The target was small ribosomal subunit protein bS20 from Actinomycetes.

Target sequence: MFEAPPLSSHEWPGERARTPTADQKDTQFDMANIKSQIKRNKQNEKAHERNKAVKTALKSAVRKFREAAETGDKETALEAGRLAAKKLDKAVSKGVIHKNQAANRKSAIAKKAASL

Starting nanobody, numbered sequentially along the chain: DVQLVESGGGLVQPGGSLRLSCAASGFTFSDYVMSWFRQAPGKEREFIGAISSSGGFAYYAVSEKGRFTISRDNSKNTLYLQMNSLRPEDTAVYYCAAYDRGADGYGESYYKYWGQGTLVTVSS

All structures and changes in binding described here came from computational predictions of each variant's interface, not from measurements.

## Candidate 1: I51L

I51L, in the binder's CDR2, came out ahead in the prediction. Ile51 had only grazed target Thr71, and leucine did the same, so the contacts did not explain the gain. Leu51 became part of the working design.

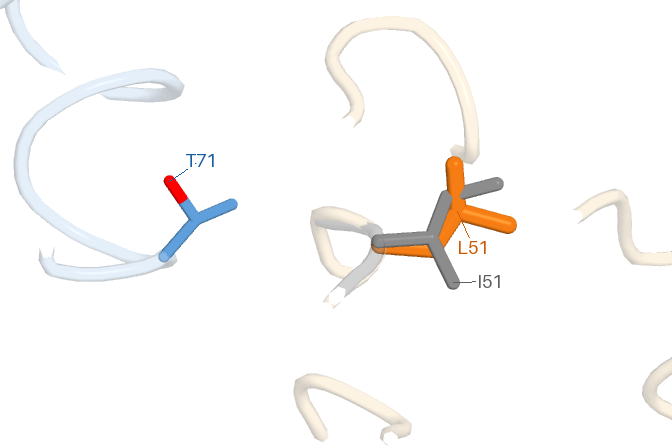
I51L is shown near target Thr71, with the old side chain in gray, the new one in orange and the target in blue. Throughout, dashed lines are the polar contacts of just the one model drawn; a bond that most other predictions lack is treated as absent in the text.

## Candidate 2: S53R

S53R, also in CDR2, was predicted to be very harmful. Ser53 had hydrogen-bonded to target Glu70 through both backbone and side chain, whereas the arginine variant could not be placed reliably. Despite its complementary charge, arginine was probably too long to replace a close-fitting hydroxyl.

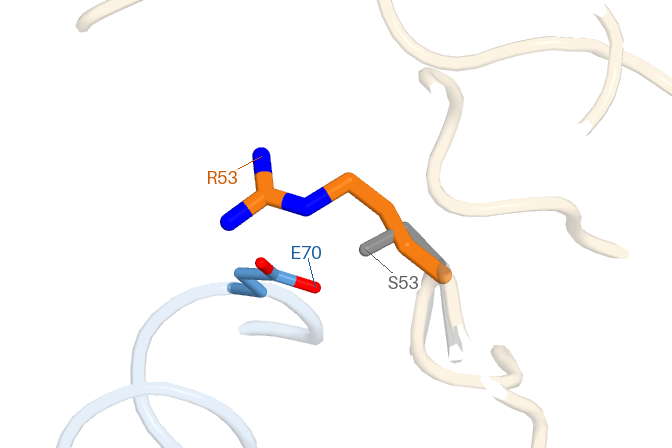
S53R is overlaid on the earlier pose beside target Glu70.

## Candidate 3: F57R

With F57R in CDR2, the modelled interface deteriorated sharply. Phe57 had rested against target Glu67, Ala68, Thr71, Asp73 and Thr76, with a backbone hydrogen bond to Glu67. No convincing complex emerged with arginine, suggesting that a flexible, charged chain could not stand in for a flat ring, even among acidic residues.

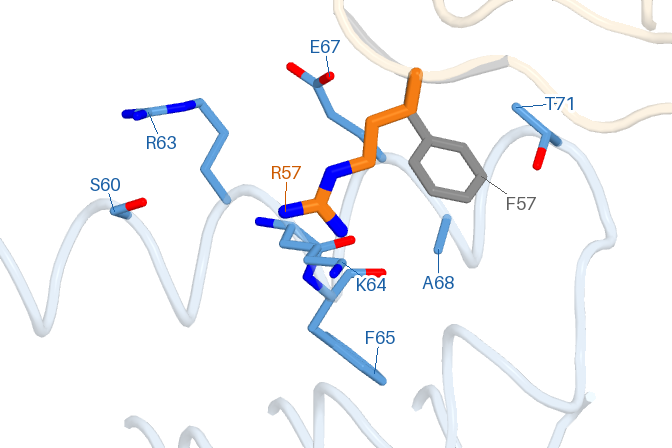
F57R is superimposed on the earlier pose, with target residues including Glu67, Ala68 and Thr71.

## Candidate 4: A50L

The CDR2 mutation A50L came out far behind in the prediction. The methyl group of Ala50 had sat against target Thr71, and leucine left the binding mode uncertain. There may have been no room for a larger side chain.

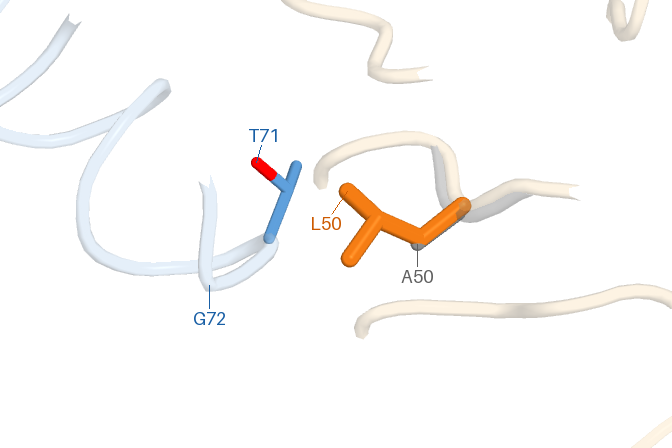
A50L is placed on the earlier pose near target Thr71 and Gly72.

## Candidate 5: V33I

In CDR1, V33I was predicted to do considerable harm. Val33 had leaned on target Glu70, but the isoleucine variant had no dependable placement. Isoleucine is only one carbon larger, which pointed to a tight fit around the valine.

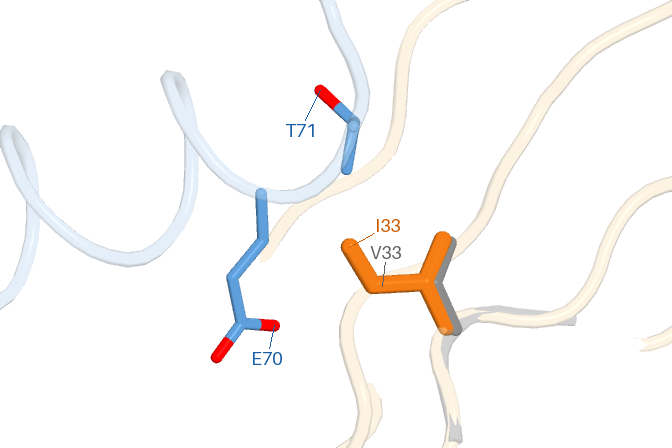
V33I is overlaid on the earlier pose with target Glu70 and Thr71.

## Candidate 6: Y106V

Y106V in CDR3 made the modelled interface much worse. Tyr106 had hydrogen-bonded to the backbone of target Ala69 while covering Thr71, Gly72 and Leu116, around a helix end and its neighboring loops. Valine has neither the reach nor the hydroxyl, which may be why no clear binding mode remained.

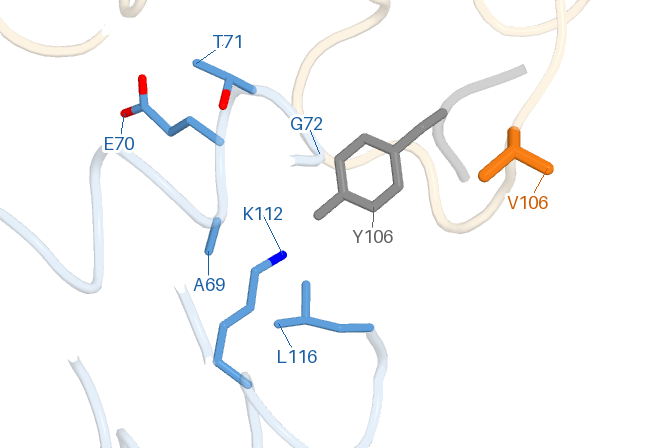
Y106V is set on the earlier pose among target residues including Ala69, Thr71, Gly72 and Leu116.

## Candidate 7: Y106S

Y106S fell far behind the working design in the prediction, and its position on the target was unresolved. Serine retained a hydroxyl but presumably held it too near the binder's main chain to reach target Ala69. It also offered no ring to cover the adjacent surface.

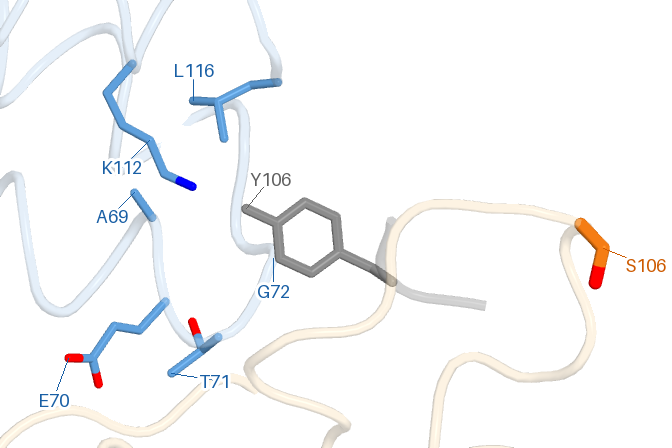
Y106S is superimposed on the earlier pose near target Ala69, Thr71, Gly72 and Leu116.

## Candidate 8: Y59G

The modelled interface deteriorated with Y59G in CDR2. Tyr59 had lain across target Thr71, Gly72 and Asp73. The variant adopted a different pose, in which Gly59 only brushed target Ile34 and Ile38. Removing the side chain may have cost the original pose some support or made the binder's backbone too flexible.

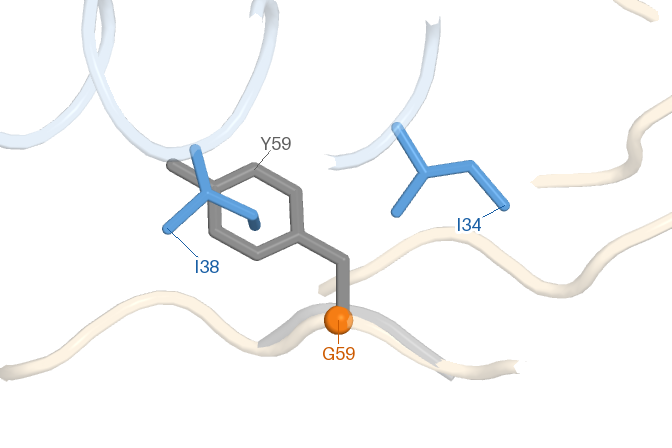
Y59G is shown near target Ile34 and Ile38, with the old binder overlaid on the new pose.

## Candidate 9: R101Q

R101Q, in CDR3, was predicted to be strongly harmful. Arg101 had pressed against target Glu70 and formed a salt bridge with it. The glutamine variant yielded no trustworthy complex, plausibly because its side chain is both shorter and uncharged.

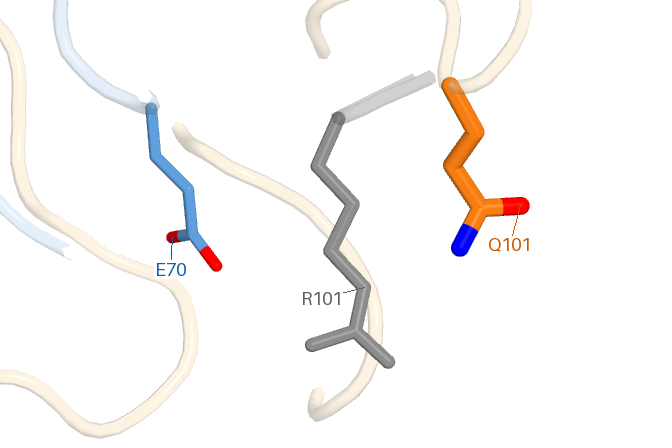
R101Q is placed on the earlier pose beside target Glu70.

## Candidate 10: Y106G

With Y106G, the modelled interface deteriorated severely. Glycine removed the side chain that had bonded to target Ala69 and covered Thr71, Gly72 and Leu116, and the binder could no longer be positioned reliably. Together with the valine and serine results, this suggested a need for tyrosine's reach, although the roles of ring and hydroxyl were not separated.

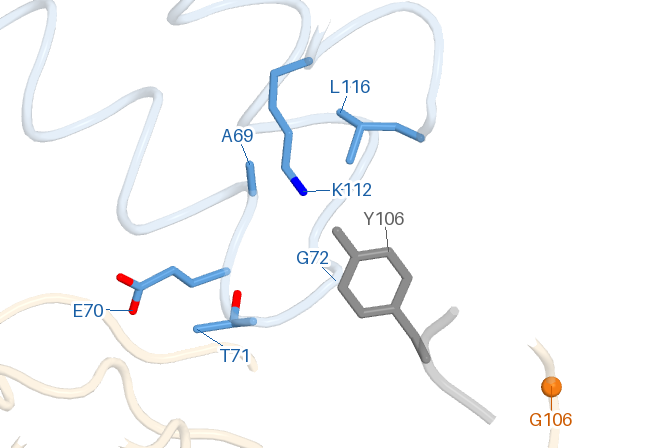
Y106G is overlaid on the earlier pose near target Ala69, Thr71, Gly72 and Leu116.

## Candidate 11: F57H

F57H was predicted to be helpful. Like phenylalanine, histidine touched target Glu67, Ala68, Thr71, Asp73 and Thr76 and made the backbone hydrogen bond to Glu67. It also added a hydrogen bond to Asp73. Unlike arginine, it apparently supplied a polar partner while preserving the flat shape suited to this surface. His57 joined Leu51 in the working design.

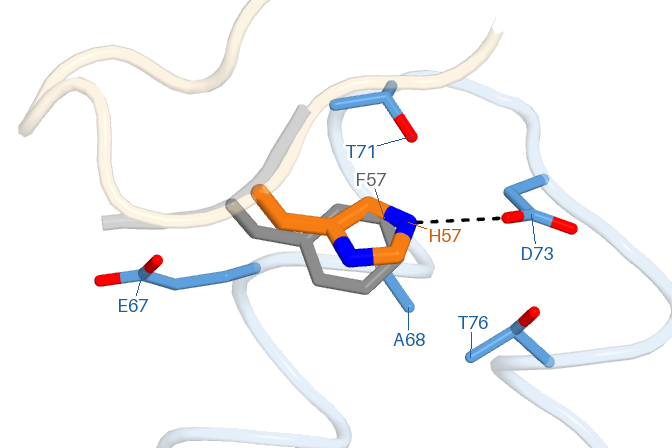
F57H is shown with target Glu67, Ala68, Thr71, Asp73 and Thr76.

## Candidate 12: Y99R

The modelled interface improved with Y99R in CDR3. Tyr99 had made no consistent contact with the target, whereas arginine hydrogen-bonded to the backbone of target Glu70. Its long, donor-rich side chain is well suited to reaching a carbonyl, and the new bond seemed to outweigh a lost contact between binder Ser52 and that same glutamate. Arg99 was carried forward.

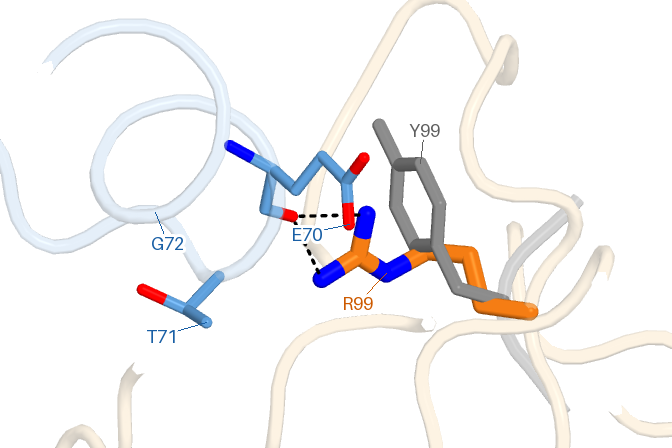
Y99R is shown beside target Glu70, Thr71 and Gly72.

## Candidate 13: S52Q

S52Q in CDR2 came out far behind in the prediction. Ser52 had nestled against target Glu67 and hydrogen-bonded to it, but glutamine gave no credible arrangement of the two proteins. Although an amide can also form hydrogen bonds, the longer side chain probably did not fit.

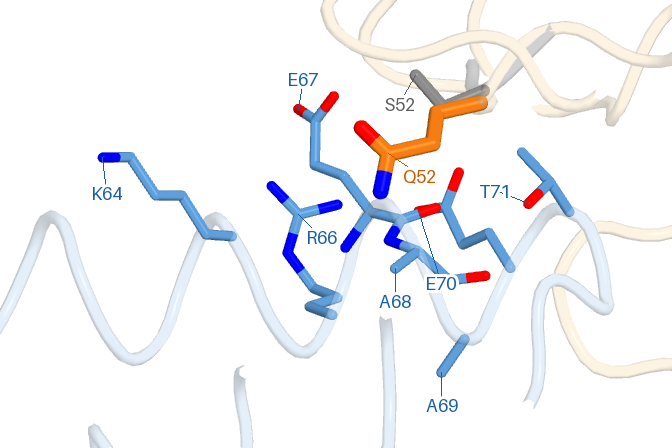
S52Q is superimposed on the earlier pose, with target Glu67 and its neighbors.

## Candidate 14: V33K

V33K was predicted to be highly harmful. Where valine had fitted against target Glu70, lysine left the complex poorly defined despite the chance of a salt bridge. Since isoleucine had also fared badly, size and shape seemed to matter more here than charge.

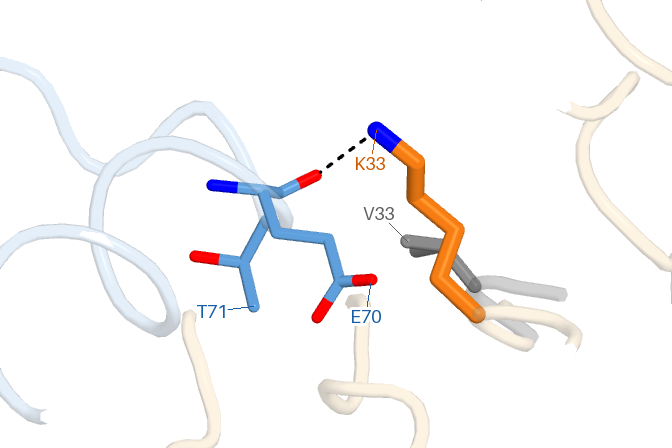
V33K is shown with target Glu70 and Thr71.

## Candidate 15: Y59N

Y59N was predicted to be harmless, though no better. Asparagine gave up tyrosine's contact with target Gly72, stayed against Thr71 and Asp73, and gained a hydrogen bond to the Thr71 backbone. That bond may have offset the lost ring, as glycine could not. The working design kept Tyr59.

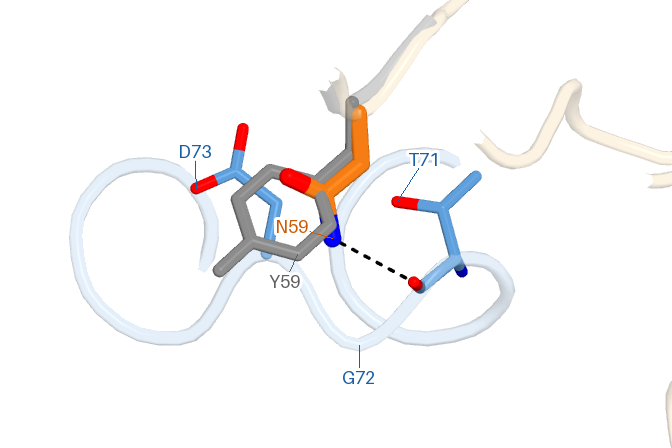
Y59N is shown against target Thr71, Gly72 and Asp73.

## Candidate 16: S54E

S54E in CDR2 came out about level in the prediction. Serine's hydrogen bond to target Glu67 gave way to salt bridges with target Arg63 and Arg66, but the new carboxylate also lay close to the negative Glu67. Gains and losses may have cancelled, and the mutation was not adopted.

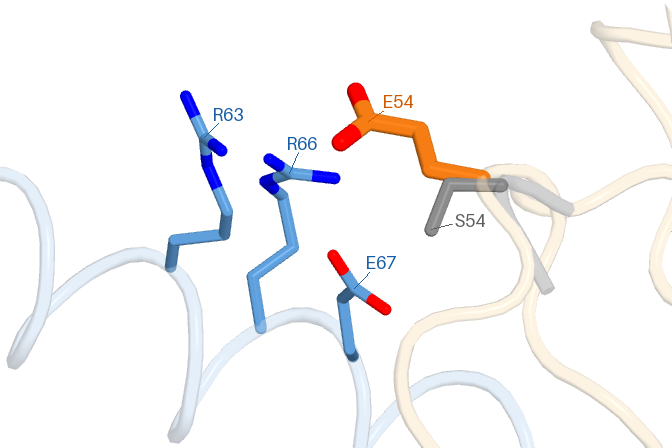
S54E is shown with target Arg63, Arg66 and Glu67.

## Candidate 17: S54T

With S54T, the modelled interface held roughly steady. Threonine preserved the hydrogen bond to target Glu67 and added some packing against it, with no evident benefit from the extra methyl group. Ser54 stayed.

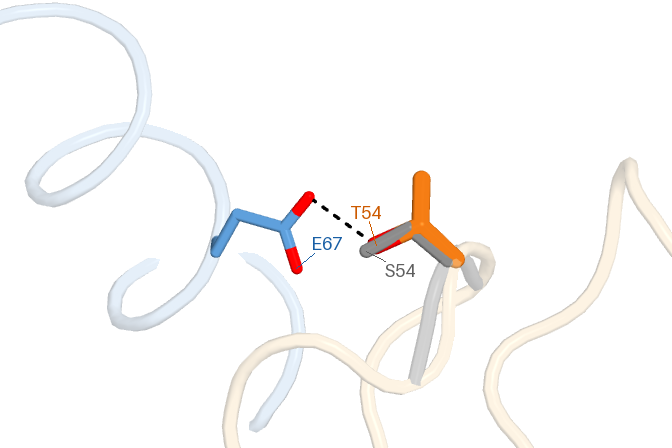
S54T is shown beside target Glu67.

## The resulting design

The best design overall carried I51L/F57H/Y99R. It came out far ahead of the starting nanobody in the prediction, and its interface was modelled with confidence.

Final sequence: DVQLVESGGGLVQPGGSLRLSCAASGFTFSDYVMSWFRQAPGKEREFIGALSSSGGHAYYAVSEKGRFTISRDNSKNTLYLQMNSLRPEDTAVYYCAARDRGADGYGESYYKYWGQGTLVTVSS

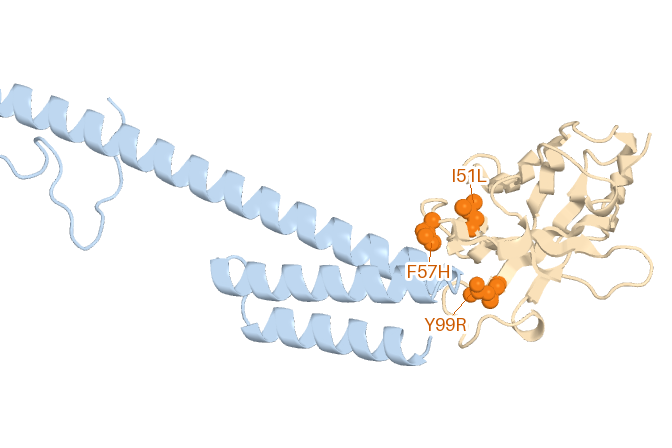
The whole final complex is shown with the target in pale blue, the binder in pale orange and the I51L/F57H/Y99R side chains as orange spheres.

## What the predictions favored

The predictions favored a binder that gripped the target's acidic helix end, from Glu67 to Thr71, and the following loop at Gly72 and Asp73. Small binder residues suited the helix: Val33 against target Glu70, Ala50 against Thr71, and Ser52 and Ser53 hydrogen-bonding to Glu67 and Glu70, respectively.

Rings were preferred at binder positions 57 and 106, where histidine bonded to target Asp73 and tyrosine to the Ala69 backbone. Arginine was favored at 99, reaching the target's Glu70 backbone, and at 101. In the final model, Arg101 still lay against Glu70 but showed no salt bridge and sat near the like-charged target Arg66, so its value may not have rested on charge alone.

Leucine was preferred at binder position 51 for no visible reason. Position 54 tolerated threonine or glutamate, and position 59 accepted asparagine but not glycine. The predictions argued against enlarging binder residues 33, 50, 52 and 53, shortening 101, or removing the rings at 57 and 106. They also argued against adding positive charge simply because the site was acidic: it helped at 99, where it made a new contact, but was very harmful at 33, 53 and 57, where it replaced residues already engaged with the target.